# Antibody Fv designs against the putative regulatory protein B5G37_04640 from Bacillota

Target sequence: MQLINIGFGNVVSARRVIAVVSPESAPIKRLGQEARDRGMLIDASFGRKTKSVLIMDSGHVVWSSLTPDVLEQRFTTQTQEDGQMGEEE

Starting Fv, numbered sequentially along each chain: VH: QVQLVQSGAEVKKPGSSVKVSCKASGDSISNSLFSWVRQAPGQGLEWMGGIALSYDRTNYAPKFQDTVTITADKSTNTVYMEMRSLRSEDTAVYYCASLGYDDETNTPSSPWGQGTLVTVSS VL: QSALTQPASVSGSPGQSITISCTGTSSNIGAYDDVSWYQQHPGKAPKLMIFDVSKRPSGVSNRFSGSKSGNTASLTISGLQVEDEADYYCSSPADGGKGEVFGGGTKLTVL

Co-folded model of the target and the binder:
């Protein structure tokens, strides 16, 4: 299981993240509130400004203070390693 | 209008402990992130740790993890910082501050307490 | 010492502009894109002047502006006034469980 650091010393399983989205729209903010009401919100921002919302394949919603660009870069590195290791030319 | 008022100055001996209080005036602090920051004489600001009251979670800088305990009493809107095993180099002004951010209003929390001088000397 | 590096002092004359730098790493300023600047007059608590790299809280003069390039943030004060003489600190969230890191502070003298 490969882990991605999402700030504040927290990590998530890279392969279980479905989407990384901006928290700025009302529907995404409502998604986080609905997850909190169900006990499915993981707040990894520790009261800092939330910059990314991670949608997990378990239905959990994760708040991170890292920007989507930083998270995308970390995911790209992970995906690139997985894709390149099994190829033969 | 929101103010943070801290307890008064303390003089302590090495090896003892101190507990500093920080009372918020105004509305409930239940949605706030509170931090403790210290400043030794003539030196800069140093983050010690914080408590996110909405989530009942604390986090500490590694340097302070073994000697500092941050707690809160929501019924009195008061946050506490207790530091144990005091040394002379712990002489500093200790600030509480709301360093959090309200995601719903997109505004920073920004009040700081007036500071509490803790002097550690034999 | 401090995780963020600032010059120890800067100076300027009334009406001039000055810039204070704050250099961190890819594990703080570079990762979070969330820099704050605080003004501290002697004997007083710090006051937030800039947050989120470049935003001003309500009531802070537009003479104060912030920016960031890579791992370095900057605070620019234009039209210097005598009351701007103070210590200035930058801060950022940081990886590794540290929560928040501060710069060492810059003493601004207005001559």
């Amino acid at each position: 299981m490969q882990l991605i650091n999402i700030g504040f010393g927290n990590v998530v399983s890279a392969r279980r993240v479905i989407a990384v989205v901006s928290p700025e729209s009302a529907p995404i903010k409502r998604l986080g509130q609905e997850a909190r009401d169900r006990g499915m919100l993981i707040d990894a921002s520790f009261g800092r400004k939330t910059k990314s919302v991670l949608i997990m394949d378990s239905g959990h919603v994760v708040w991170s203070s890292l920007t989507p660009d930083v998270l995308e870069q970390r995911f790209t590195t992970q995906t690139q390693e997985d894709g390149q290791m099994g190829e033969e030319e | 209008q929101v103010q943070l008022v801290q307890s008064g100055a303390e003089v302590k001996k090495p090896g003892s402990s101190v507990k500093v209080s920080c009372k918020a005036s105004g509305d409930s602090i239940s949605n706030s992130l509170f931090s403790w920051v210290r400043q030794a004489p003539g030196q800069g600001l140093e983050w010690m740790g914080g408590i996110a009251l909405s989530y009942d979670r604390t986090n500490y800088a590694p340097k302070f993890q073994d000697t500092v305990t941050i707690t809160a009493d929501k019924s009195t809107n008061t946050v506490y910082m207790e530091m144990r095993s005091l040394r002379s180099e712990d002489t500093a002004v200790y600030y509480c501050a709301s360093l959090g951010y309200d995601d719903e209003t997109n505004t920073p929390s920004s009040p700081w307490g007036q500071g509490t001088l803790v002097t550690v000397s034999s | 010492q401090s995780a963020l590096t600032q010059p120890a002092s800067v100076s300027g004359s009334p009406g001039q502009s000055i810039t204070i730098s704050c250099t961190g790493t890819s594990s703080n300023i570079g990762a979070y894109d969330d820099v704050s600047w605080y003004q501290q007059h002697p004997g007083k608590a710090p006051k937030l002047m800039i947050f989120d790299v470049s935003k001003r809280p309500s009531g802070v003069s537009n003479r104060f502006s912030g920016s960031k390039s890579g791992n370095t943030a900057s605070l620019t004060i234009s039209g210097l006034q005598v009351e701007d003489e103070a210590d200035y600190y930058c801060s950022s969230p940081a990886d590794g469980g540290k929560g928040e890191v501060f710069g060492g502070g810059t003493k601004l003298t207005v001559l």

All structures and outcomes here were predicted by computer, and no binding was measured.

## 1. Heavy-chain T107D

Thr107, in CDR-H3, had no persistent contact with the target. With T107D, the design ranked about level with its parent, the starting Fv, which was retained. Aspartate found no partner either, although heavy-chain Arg57 now lay against target Phe46.

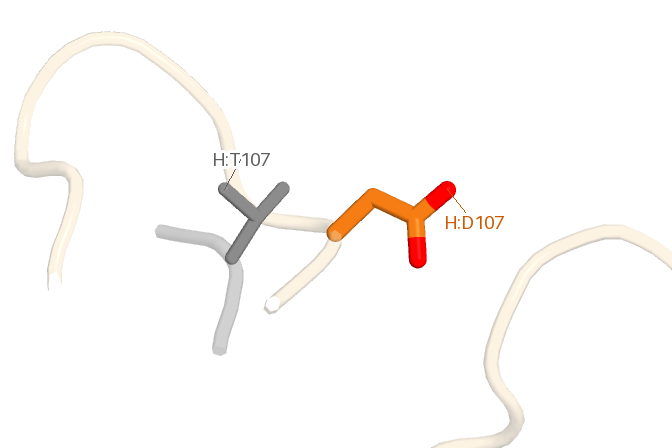
Heavy-chain T107D, with the old side chain gray and the new one orange; target residues, blue in other close-ups, are too distant to appear. These views use one predicted model apiece and draw its polar contacts as dashes; some don't hold up in repeat predictions, and the text doesn't count them.

## 2. Heavy-chain Y101F

Y101F removed the hydroxyl from a CDR-H3 tyrosine that packed against and hydrogen-bonded to target Lys49, and shared a backbone hydrogen bond with target Gly47. The ranking hardly moved, and the parent stayed. Phenylalanine kept the packing and backbone bond, suggesting that the lost bond to Lys49 was dispensable.

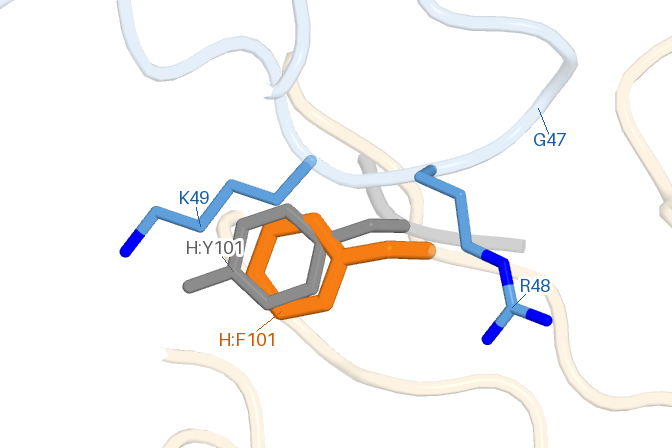
Heavy-chain Y101F beside target Gly47, Arg48 and Lys49.

## 3. Heavy-chain G100Y

Gly100 of CDR-H3 only grazed target Gly47. G100Y ranked lower and was discarded. No reliable pose emerged; possibly a ring could not fit so near the target loop, or CDR-H3 needed glycine's flexibility.

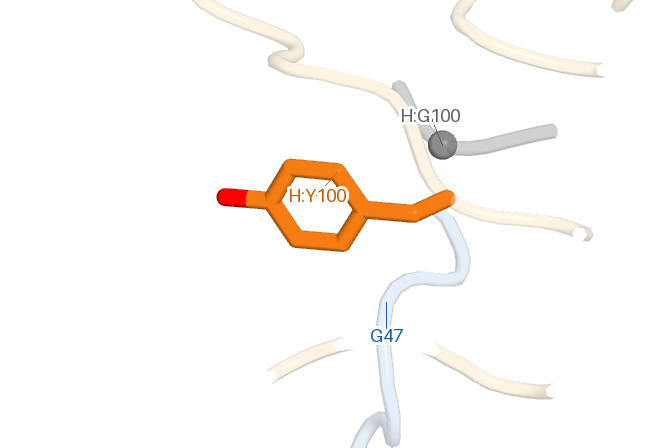
Heavy-chain G100Y near target Gly47.

## 4. Light-chain D95P

D95P replaced a CDR-L3 aspartate that formed a salt bridge with Arg74, in a target helix. This design ranked below the parent, and its placement was uncertain. Proline cannot pair with arginine, and may also have distorted the loop.

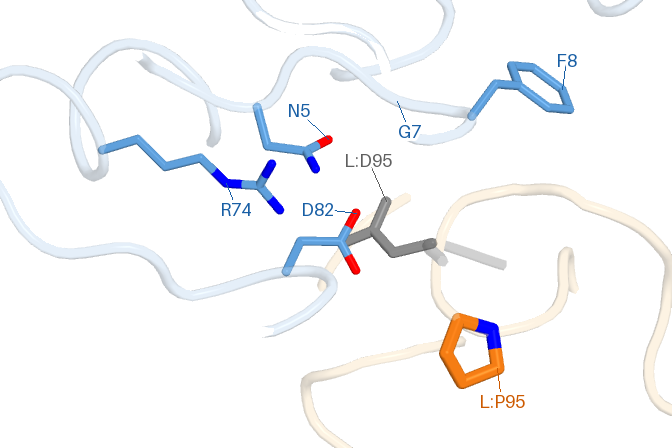
Light-chain D95P with target Asn5, Gly7, Phe8 and Arg74.

## 5. Light-chain Y32P

Tyr32, in CDR-L1, rested on target Gly7, Ser65 and Leu66 and hydrogen-bonded to the backbone of target Phe8. The ranking fell with Y32P. The complex could not be modelled reliably, but proline would presumably leave much of that surface uncovered.

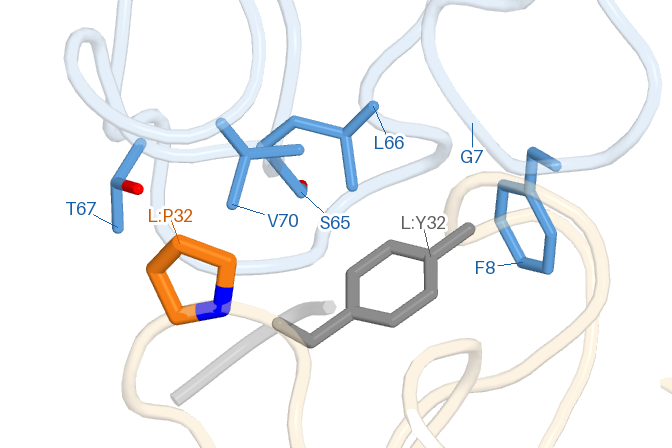
Light-chain Y32P, overlaid on the parent's pose, with target Gly7, Phe8, Ser65 and Leu66.

## 6. Heavy-chain A52T

Ala52 of CDR-H2 lay against the ring of target Phe46. A52T ranked much as the parent did and was not kept. Threonine only brushed the ring, while heavy-chain Arg57 came into contact with it. A partly polar branch apparently offered the aromatic surface little.

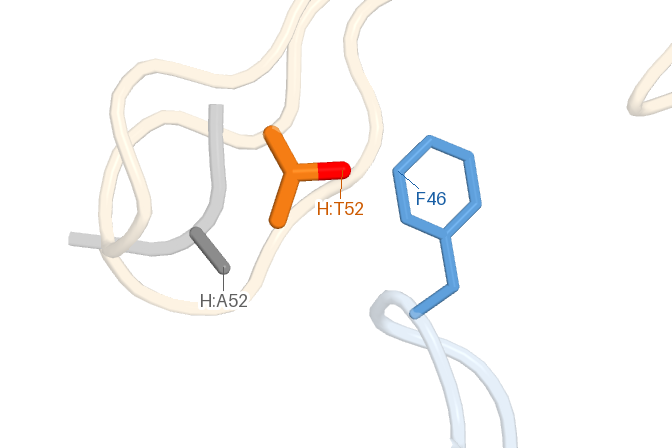
Heavy-chain A52T beside target Phe46.

## 7. Heavy-chain T58K

T58K put a positive charge in CDR-H2, where Thr58 had only fleeting contact with target Phe46. The ranking was essentially unchanged, so the parent remained. Lysine made no lasting target contact, which probably explained the tolerance.

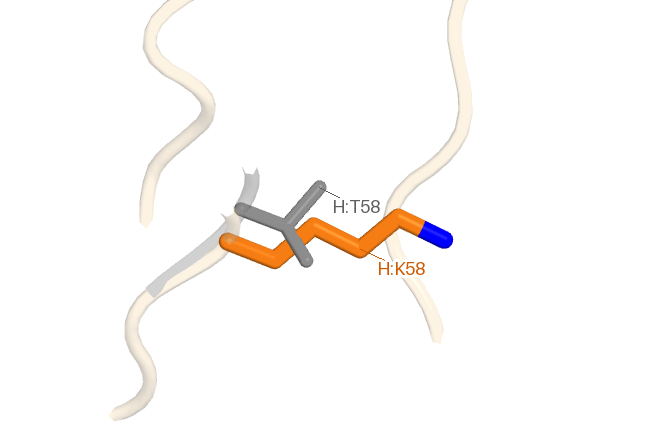
Heavy-chain T58K, with the parent overlaid on the new pose and no target residue close enough to draw.

## 8. Heavy-chain Y101H

Y101H placed a smaller ring at Tyr101, the partner of target Gly47 and Lys49. It ranked alongside the parent without displacing it. Histidine still leaned on Lys49 but lost both hydrogen bonds, while light-chain Asp34 gained a salt bridge with target Arg48. All three rings packed on the lysine, suggesting that this was the position's main role.

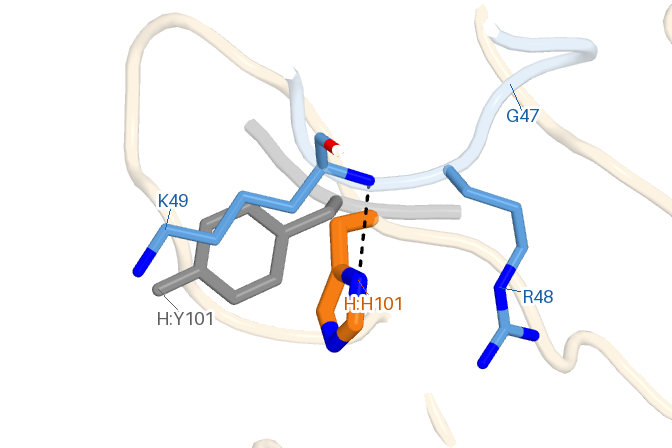
Heavy-chain Y101H with target Gly47, Arg48 and Lys49.

## 9. Heavy-chain D103Y

Asp103, in CDR-H3, hydrogen-bonded to target Thr50. Introducing D103Y lowered the ranking and left no trustworthy pose. A compact carboxylate probably suited this polar, positively charged stretch better than a bulky neutral ring.

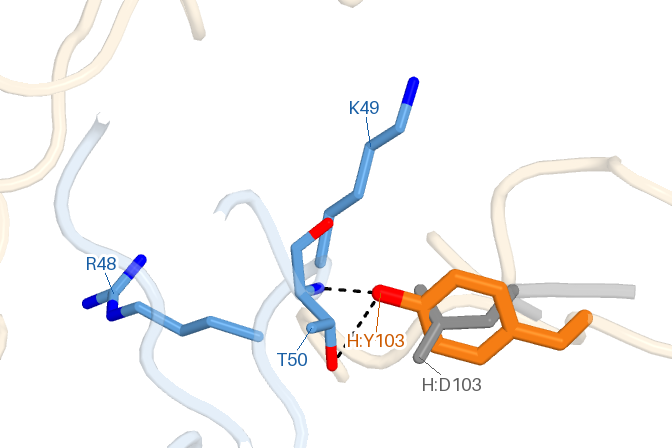
Heavy-chain D103Y near target Arg48, Lys49 and Thr50.

## 10. Light-chain Y32L

Y32L substituted an aliphatic side chain for the tyrosine spanning target Gly7, Phe8, Ser65 and Leu66. The design ranked lower, with its position on the target unresolved. Since neither leucine nor proline could stand in, the site seemed to favor tyrosine's broad, flat shape or its hydroxyl.

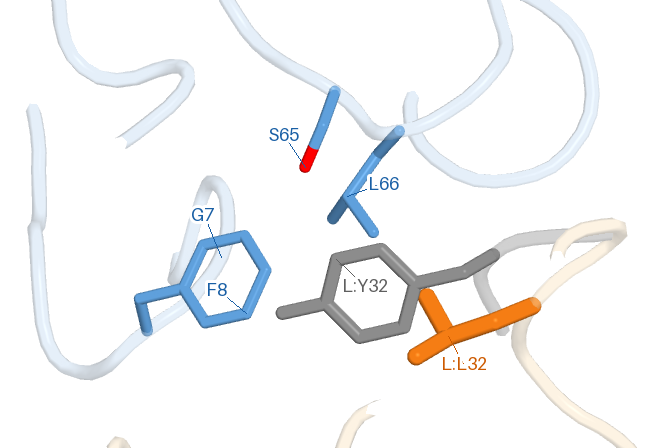
Light-chain Y32L with target Gly7, Phe8, Ser65 and Leu66.

## 11. Heavy-chain A52V

A52V added two methyl groups to the alanine facing target Phe46. This design ranked higher and became the parent. Valine kept the contact with the ring. Around target Arg48, heavy-chain Leu99 gained a backbone hydrogen bond, heavy-chain Tyr101 a packing contact and light-chain Asp34 a salt bridge. Because similarly shaped threonine had brought no gain, a fully nonpolar branch probably fitted Phe46 better and helped seat the target loop.

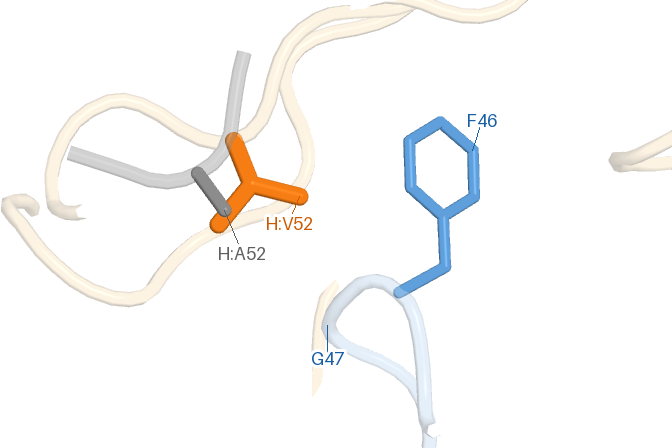
Heavy-chain A52V beside target Phe46 and Gly47.

## 12. Heavy-chain S54K

Ser54 of CDR-H2 made no consistent target contact. S54K ranked beneath the new parent and was dropped. The lysine approached target Arg36, and light-chain Asp34 lost its salt bridge with target Arg48. Repulsion between the lysine and Arg36 was a likely cause.

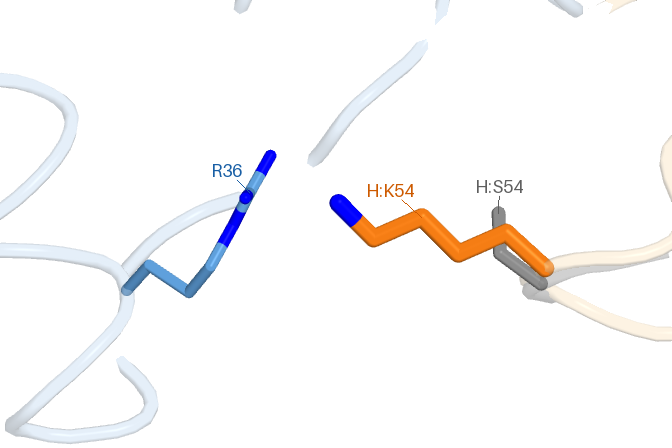
Heavy-chain S54K near target Arg36.

## 13. Heavy-chain L33A

L33A shortened a CDR-H1 leucine that pressed against target Phe46. The result was a lower ranking. Alanine scarcely reached target Phe46 and Gly47, so the ring had probably lost part of its hydrophobic cover.

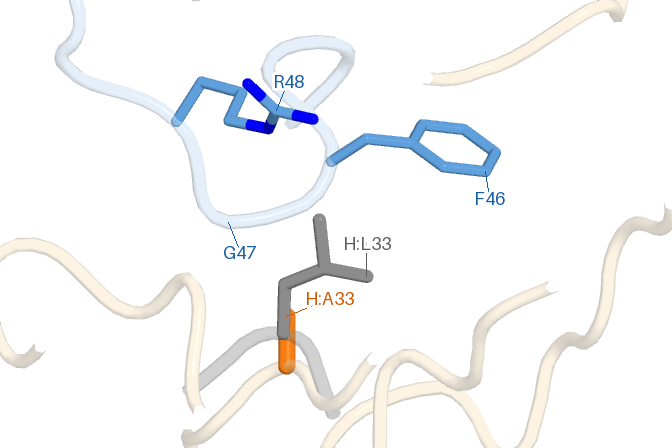
Heavy-chain L33A with target Phe46, Gly47 and Arg48.

## 14. Light-chain P93S

Pro93, in CDR-L3, contacted target Phe8 and Arg48. With P93S, the design ranked lower. Serine retained only the Phe8 contact; heavy-chain Asp103 also lost its hydrogen bonds to target Thr50, and light-chain Tyr32 its contact with target Gly7. Proline's rigidity may have helped hold the wider interface in register.

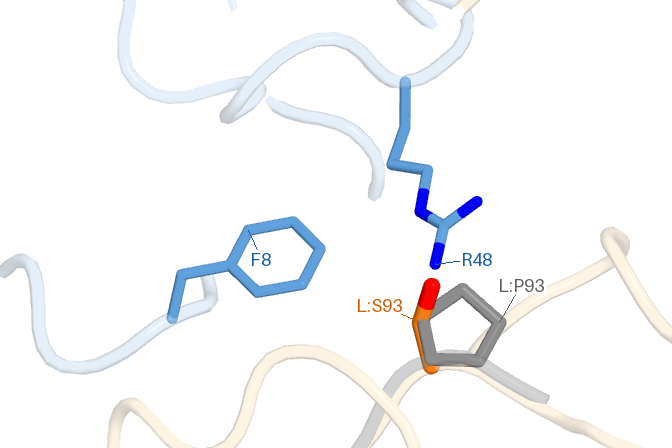
Light-chain P93S beside target Phe8 and Arg48.

## 15. Light-chain D95N

D95N neutralized the aspartate paired with target Arg74 while preserving its shape. The design ranked far lower and yielded no dependable pose. Together with the proline result, this pointed to the negative charge as the important feature.

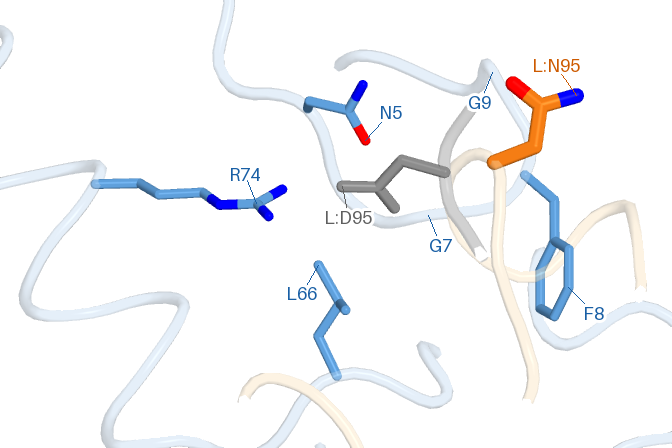
Light-chain D95N, overlaid on the parent's pose, with target Phe8, Leu66 and Arg74.

## 16. Light-chain A31L

Ala31 of CDR-L1 lightly touched target Leu66, Thr67, Val70 and Arg74. A31L dropped the design far below the parent in rank, and no convincing pose was found. Although partly hydrophobic, the site may have been too tight for leucine.

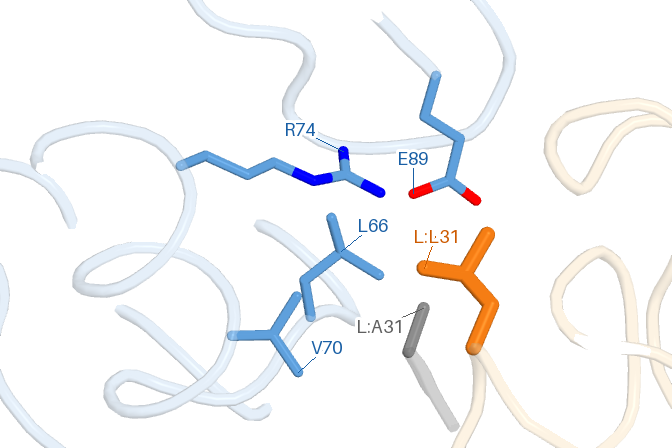
Light-chain A31L with target Leu66, Val70 and Arg74.

## 17. Light-chain A31D

A31D introduced a negative charge at the same alanine, at the edge of target Val70 and Arg74. It ranked lower than the parent. Aspartate packed against Val70 and formed a salt bridge with Arg74, but heavy-chain Leu99 lost its backbone bond to target Arg48. The new contacts did not explain the decline, though both substitutions were consistent with limited room.

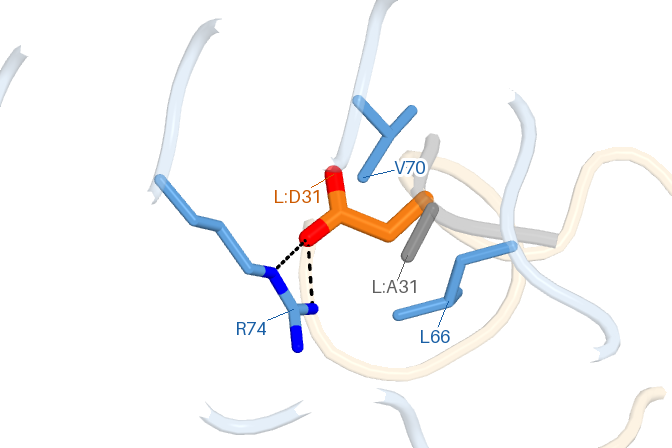
Light-chain A31D with target Leu66, Val70 and Arg74.

## 18. Light-chain E100M

E100M exchanged a CDR-L3 glutamate, salt-bridged to target Arg48, for an uncharged side chain. The design ranked far higher, and the edit was kept. Methionine lay along Arg48. Target Phe8 gained a hydrogen bond from heavy-chain Asn59 to its backbone and a contact with light-chain Lys98, while losing its bond to light-chain Tyr32; light-chain Pro93 no longer touched Arg48. With light-chain Asp34 already balancing the arginine's charge, nonpolar packing may have been worth more than a second buried carboxylate.

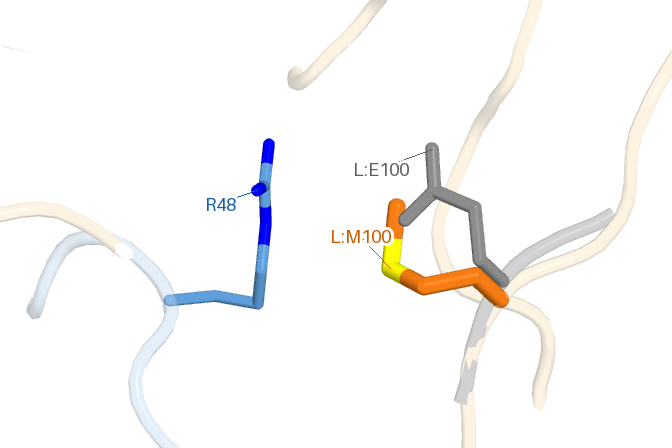
Light-chain E100M beside target Arg48.

## The best design and what the target favors

The best design combined heavy-chain A52V with light-chain E100M. It ranked far higher than the starting Fv, with a confidently predicted interface.

Final sequence: VH: QVQLVQSGAEVKKPGSSVKVSCKASGDSISNSLFSWVRQAPGQGLEWMGGIVLSYDRTNYAPKFQDTVTITADKSTNTVYMEMRSLRSEDTAVYYCASLGYDDETNTPSSPWGQGTLVTVSS VL: QSALTQPASVSGSPGQSITISCTGTSSNIGAYDDVSWYQQHPGKAPKLMIFDVSKRPSGVSNRFSGSKSGNTASLTISGLQVEDEADYYCSSPADGGKGMVFGGGTKLTVL

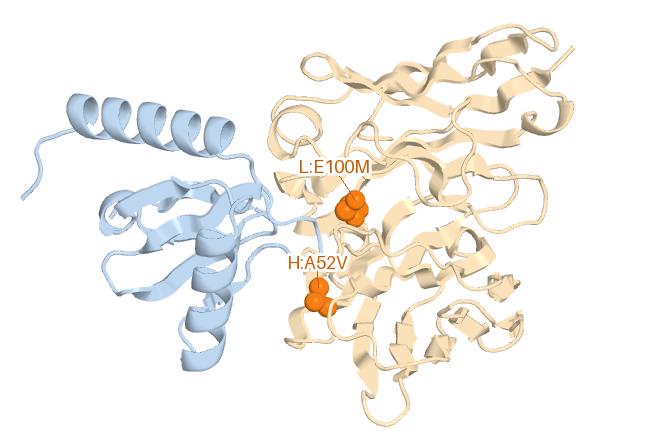
The final complex, with the target pale blue, the binder pale orange and the side chains changed from the start as orange spheres.

The predictions favored a close grip on the target loop from Phe46 to Thr50. Target Phe46 was best covered by nonpolar heavy-chain Leu33 and Val52, and target Arg48 by light-chain Met100, with light-chain Asp34 supplying the countercharge. Target Lys49 accepted each ring tried at heavy-chain 101, while heavy-chain Asp103 was preferred for target Thr50. Light-chain Asp33 and Asp52, never varied, paired with target Lys51.

Around target Gly7, Phe8, Leu66 and Arg74, the predictions favored light-chain Tyr32 for broad coverage, Pro93 for packing and Asp95 for its charge. They disfavored enlarging heavy-chain Gly100 or light-chain Ala31, trimming the cover over target Phe46, and placing positive charge near target Arg36.